Scientist: The target is bacterioferritin, an iron-storage protein, from Planctomycetota. The site is mostly helical, with charged side chains around a few hydrophobic ones, and the binder is a nanobody.

Target sequence: MDKEKIIEILNKVRVEELTAIMQYLQHHYRAKGINSPGVSEIFKKISITEMKHAYIVAERITALGGMPTTKIDKINVPEKLEDMIKENYEVEKVAIEDFKKCIKEVSEDITTRRMLEDILADEEEHLDELGKLLED

Starting nanobody: QVQLVESGGGLVQSGDSLRLSCTASGRISSFIYVGWYRQAPGKRRELVADINYLDNTGYADSVKGRFTISRDNTKDTVYLQMNSLKPEDTAVYYCNAYSHSEKQYYWGKGTQVTVSS

The two are predicted to dock like this:
Amino acid sequence: MDKEKIIEILNKVRVEELTAIMQYLQHHYRAKGINSPGVSEIFKKISITEMKHAYIVAERITALGGMPTTKIDKINVPEKLEDMIKENYEVEKVAIEDFKKCIKEVSEDITTRRMLEDILADEEEHLDELGKLLED
Amino acid sequence: QVQLVESGGGLVQSGDSLRLSCTASGRISSFIYVGWYRQAPGKRRELVADINYLDNTGYADSVKGRFTISRDNTKDTVYLQMNSLKPEDTAVYYCNAYSHSEKQYYWGKGTQVTVSS
Repeated sequence: MDKEKIIEILNKVRVEELTAIMQYLQHHYRAKGINSPGVSEIFKKISITEMKHAYIVAERITALGGMPTTKIDKINVPEKLEDMIKENYEVEKVAIEDFKKCIKEVSEDITTRRMLEDILADEEEHLDELGKLLED
Repeated sequence: QVQLVESGGGLVQSGDSLRLSCTASGRISSFIYVGWYRQAPGKRRELVADINYLDNTGYADSVKGRFTISRDNTKDTVYLQMNSLKPEDTAVYYCNAYSHSEKQYYWGKGTQVTVSS
């Protein structure tokens, strides 16, 4: 697999990570209600993990001779705390499937594959945390 | 503490096959990836092959088409089938695994493979 294709895949991942940072931070700032202190702290903690992901991905892009993107997609900031949790749960589900696809596409670059696998494990933990918040 | 134990090494002739086994003392499926490295005298340790928990595999160019990695979760074992062995494959072969939950690498003690011409 040539480096240009791997860089393209990693920049798509980087857009997702940067978008997640901004969305989780905004939800952290906007979280209100009696349950918000604990949930708000979860959003902040996840945003920090996504920052580490964006950093690691950018280092790999640079090592391959590429330029890490600074682009983000549109974020969604619902009014209600429960709707923020549902939104992020769905975002994590999509991200997990995107990571699995990316991992298959870069499998010949073992360094890149292993980096993405470690990030994917974090995303699966985020989905589990958010899922527990949605249970009664 | 997880332990990784390699077996199946030995002395063989060029063109022969060997199968290495790496058995974990815990659940092999709990690792993000499990793989094989090798180190010949005077050389750096190099990745030979690995398999992740999604069953994606990776191989070094020097072994593609000759070596096959597989996993049996019921036996907590990863295998390396080595066909068409060459003298250049002579090395100590190490099993390696990575646990995301522990943020830790595990290494076996290695098994010697010697391929005579």

Colleague: All the structures and binding effects here come from computation, not measurement. Numbering runs sequentially along each chain.

Scientist: In CDR2, the nanobody's D50 forms salt bridges with the target's R113 and R114. What does D50W do?

Colleague: It is predicted to diminish binding sharply. No reliable pose emerges, probably because tryptophan removes the arginines' countercharge and adds bulk.

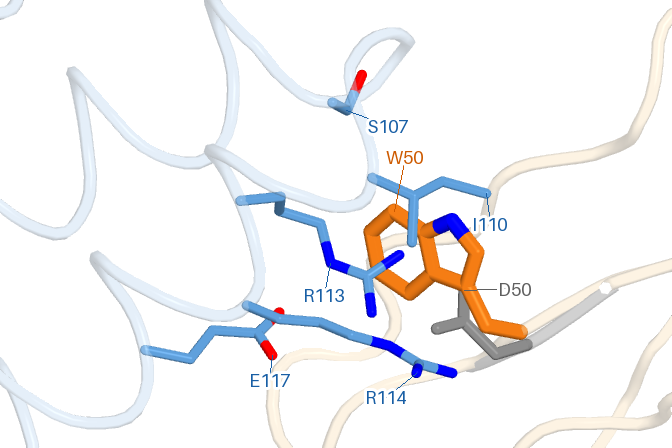
D50W, laid onto the earlier pose, near target R113 and R114, with the old side chain gray, the new one orange and target residues blue. These views use one predicted model apiece and draw its polar contacts as dashes; some don't hold up in repeat predictions, and the text doesn't count them.

Scientist: N56, also in CDR2, grazes the target's I103, K104 and R113. What about N56V?

Colleague: That variant is more likely to bind, by the model, and becomes the working design. Valine only brushes target K104, S107 and R113, so the contacts don't explain the gain.

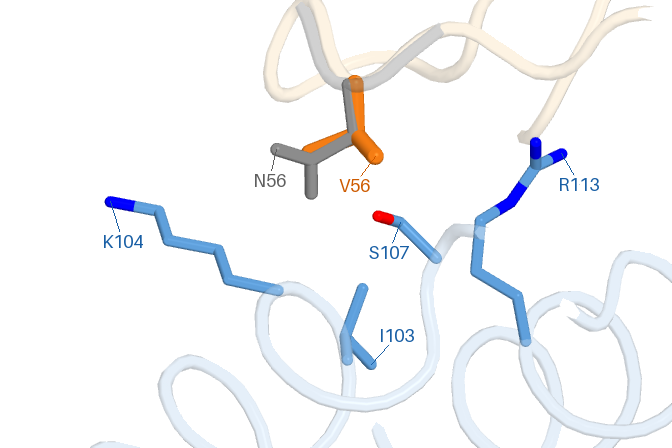
N56V beside target I103, K104, S107 and R113.

Scientist: Y33 in CDR1 rests against the target's R114. How does Y33R fare?

Colleague: It is predicted to boost binding, so it joins the working design. Arginine forms salt bridges with target E117 and D118. These apparently outweigh the like charge of nearby R114 and the loss of hydrogen bonds from the nanobody's Y98 and H100 to D118.

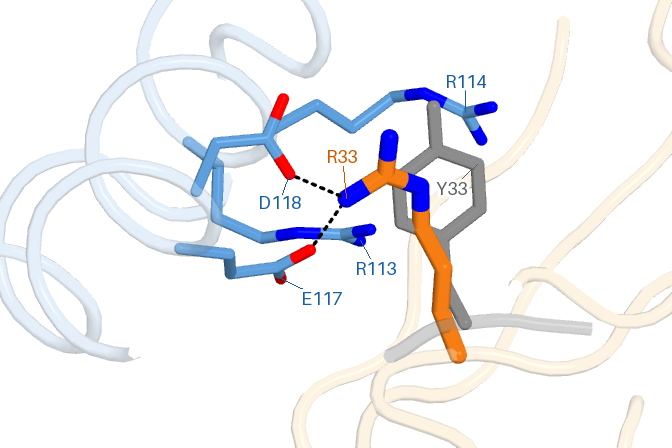
Y33R among target R114, E117 and D118.

Scientist: N52 in CDR2 lies against the target's E117 and hydrogen-bonds to it. And N52L?

Colleague: By the model, that variant is far less likely to bind, and its pose is uncertain. Leucine is similar in size but cannot donate a hydrogen bond, which may leave the carboxylate poorly satisfied.

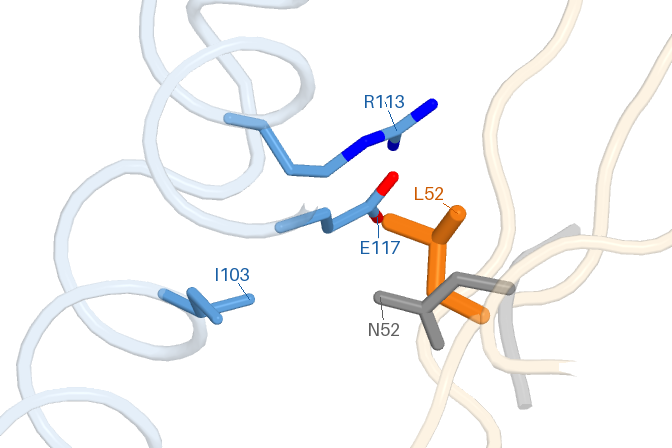
N52L near target R113 and E117.

Scientist: In CDR3, H100 contacts the target's A121 and hydrogen-bonds to D122. What comes of H100K?

Colleague: Predicted binding hardly changes, so histidine stays. Lysine just skims A121, while the nanobody's I32 gains contact with A121 and its K103 pairs with target E125, perhaps offsetting the lost bond.

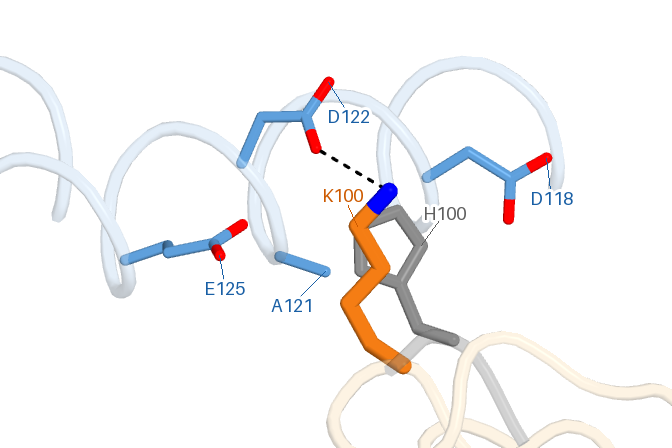
H100K by target A121, D122 and E125.

Scientist: Its neighbor S101 has only a glancing contact with the target's E125. What about S101K?

Colleague: The variant is about as likely to bind, by the model, and isn't kept. Lysine finds no lasting partner, so a nearby acid doesn't guarantee a salt bridge.

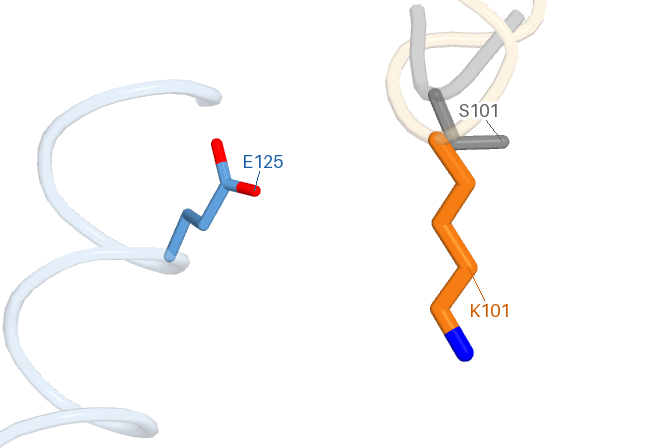
S101K near target E125.

Scientist: Back to D50 and its salt bridges with target R113 and R114. What happens with D50N?

Colleague: The mutation is predicted to diminish binding greatly, and no dependable pose is found. Asparagine nearly matches aspartate's shape, which points to the negative charge as what matters.

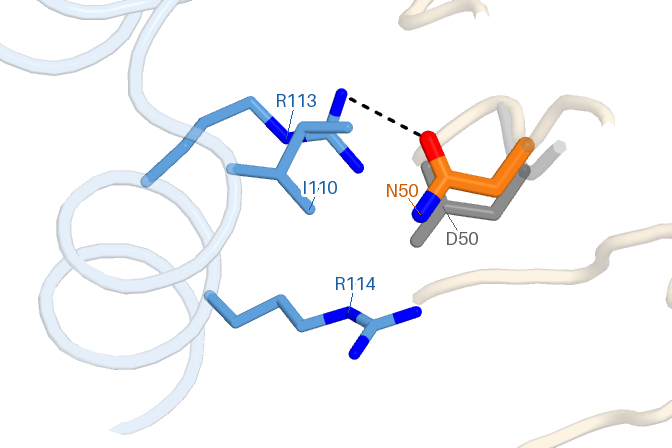
D50N beside target R113 and R114.

Scientist: In the working design, V56 sits against the target's S107 and R113. How about V56D?

Colleague: That makes it less likely to bind, by the model, so valine remains. Aspartate forms a salt bridge with target K104 but gives up valine's contacts. An exposed ion pair may not repay that loss.

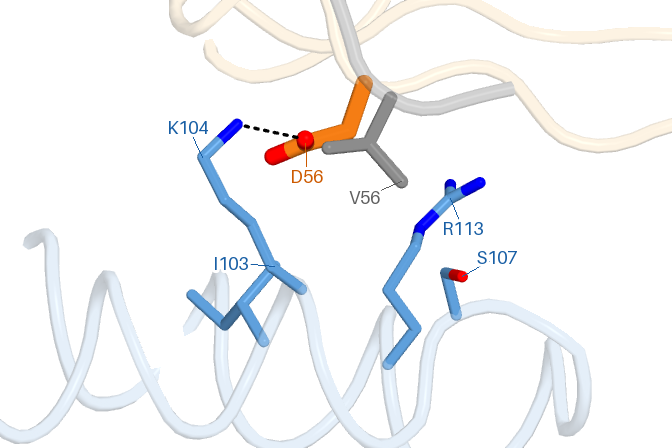
V56D among target K104, S107 and R113.

Scientist: Y53 in CDR2 touches the target's L120 and hydrogen-bonds to E124. What does Y53F do?

Colleague: Predicted binding is essentially level, and tyrosine is retained. Phenylalanine keeps the L120 contact without the hydrogen bond, suggesting the hydroxyl contributes little.

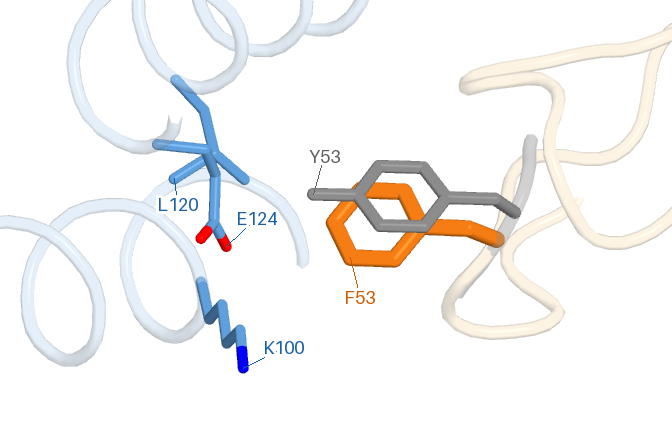
Y53F beside target L120 and E124.

Scientist: And D50Y, at the aspartate that pairs with target R113 and R114?

Colleague: The model rates it much less likely to bind. The pose shifts, with tyrosine hydrogen-bonding to R113 and E117, and the nanobody's R33 loses its salt bridge to E117. Neutral hydrogen bonds seem a poor substitute for the charge.

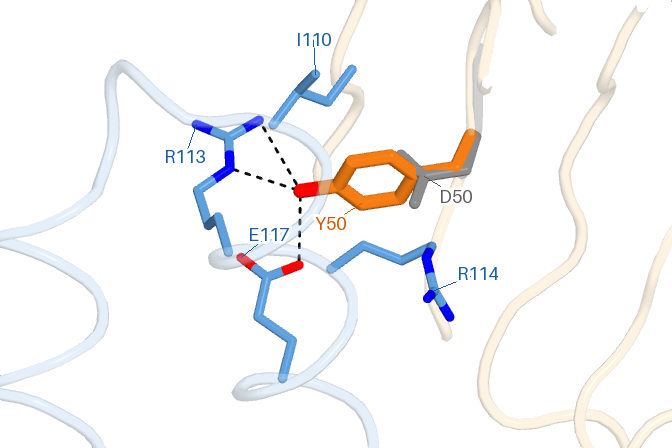
D50Y near target R113, R114 and E117, with the old binder laid onto the new pose.

Scientist: G58 in CDR2 makes only faint contact with the target's I110 and R113. What about G58W?

Colleague: It is predicted to boost binding strongly and enters the working design. Tryptophan lies against target E108 and I110 and hydrogen-bonds to the E108 backbone. Nearby, the nanobody's D50 gains contact with I110, its N52 meets R113, and its V56 backbone hydrogen-bonds to R113. The ring probably fills empty space and settles the whole loop.

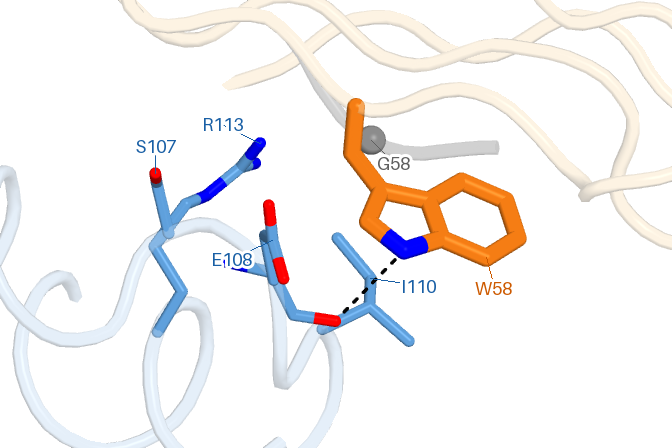
G58W beside target E108, I110 and R113.

Scientist: With W58 touching target E108 and I110 and bonded to that backbone, how does W58H compare?

Colleague: It is far less likely to bind, by the model. Histidine keeps only the I110 contact, and the three neighboring gains disappear. The smaller ring presumably cannot span both target residues.

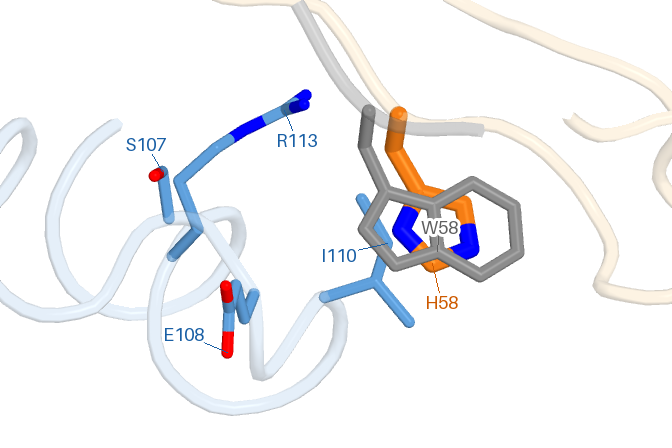
W58H near target E108 and I110.

Scientist: V56 now touches target S107, and its backbone bonds to R113. What follows from V56W?

Colleague: A large drop in predicted binding. Tryptophan reaches target K100, I103 and K104, but the nanobody's D50 loses its R113 salt bridge and sits near the like-charged E117. The bulk seems to disturb a more valuable interaction.

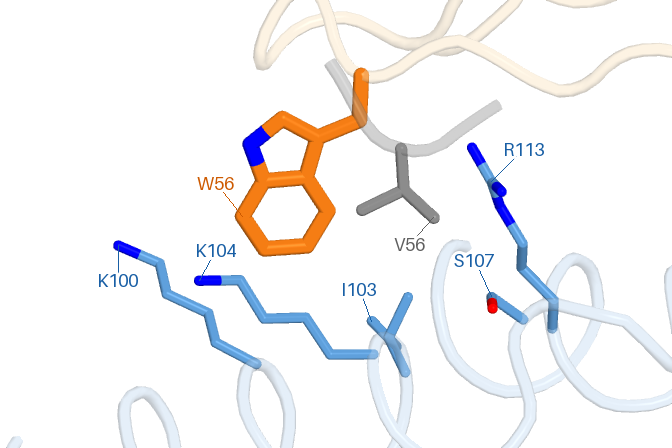
V56W among target K100, I103, K104 and R113.

Scientist: N52 currently contacts target R113 and E117, hydrogen-bonding to the latter. What about N52H?

Colleague: That is predicted to diminish binding severely. Histidine touches E117 without the hydrogen bond, and the nanobody's Y53 loses its packing with target L120 and E124. Together with the leucine result, this suggests the spot needs a small, well-aimed donor.

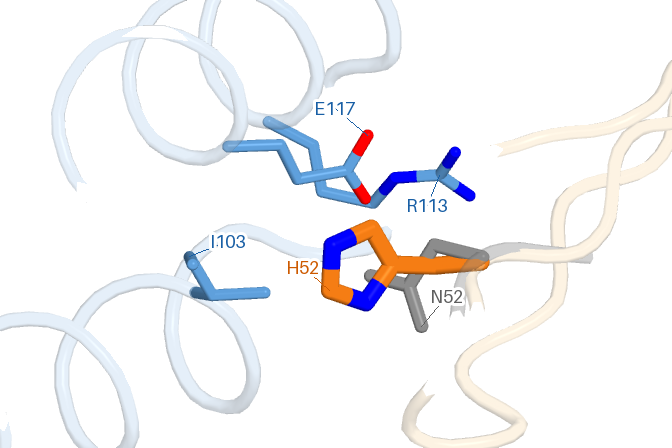
N52H beside target R113 and E117.

Scientist: R33 lies along the target's R114 and forms salt bridges with E117 and D118. And R33I?

Colleague: By the model, this variant is much less likely to bind. Isoleucine touches R114 and E117, and the nanobody's Y98 and H100 regain hydrogen bonds to D118, but both salt bridges go. Like tyrosine, it lacks the positive charge these acids appear to prefer.

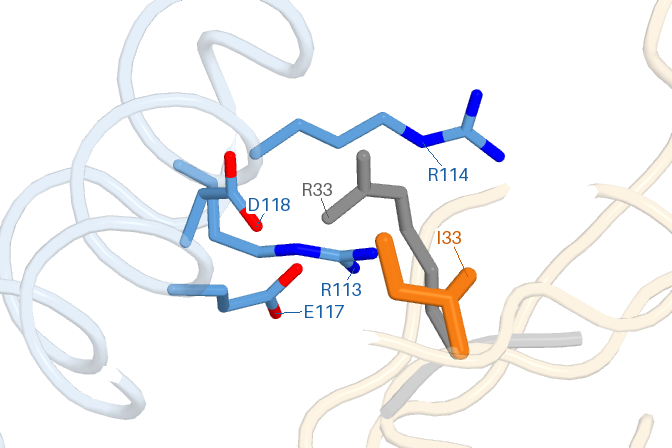
R33I among target R114, E117 and D118.

Scientist: Which design is best overall?

Colleague: The one carrying Y33R, N56V and G58W. By the model, it is far more likely to bind than the starting nanobody, and its interface is confidently predicted.

Final nanobody: QVQLVESGGGLVQSGDSLRLSCTASGRISSFIRVGWYRQAPGKRRELVADINYLDVTWYADSVKGRFTISRDNTKDTVYLQMNSLKPEDTAVYYCNAYSHSEKQYYWGKGTQVTVSS

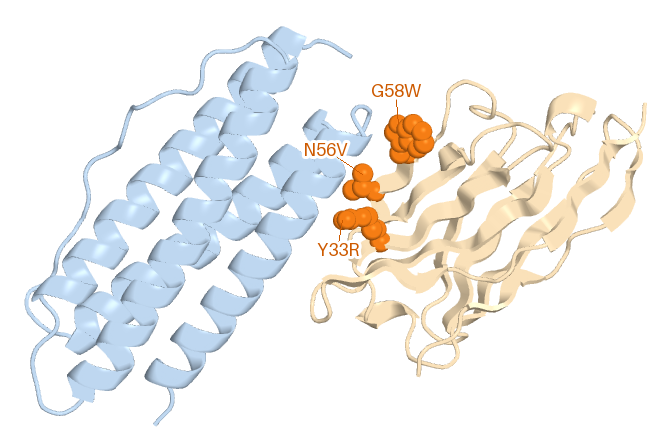
The final complex, with the target pale blue, the nanobody pale orange and the side chains that differ from the start as orange spheres.

Scientist: So what does this target want from a binder?

Colleague: The predictions favor matched charges at the center: aspartate at nanobody position 50 for target R113 and R114, and arginine at 33 for target E117 and D118. They also favor asparagine at 52 to hydrogen-bond with E117, tryptophan at 58 to cover target E108 and I110, and a compact, nonpolar valine at 56. Either tyrosine or phenylalanine serves at 53, while lysine at 100 or 101 adds no predicted benefit. They argue against neutralizing 50 or 33, losing the hydrogen bond at 52, shrinking 58, or putting an acid or a bulky ring at 56.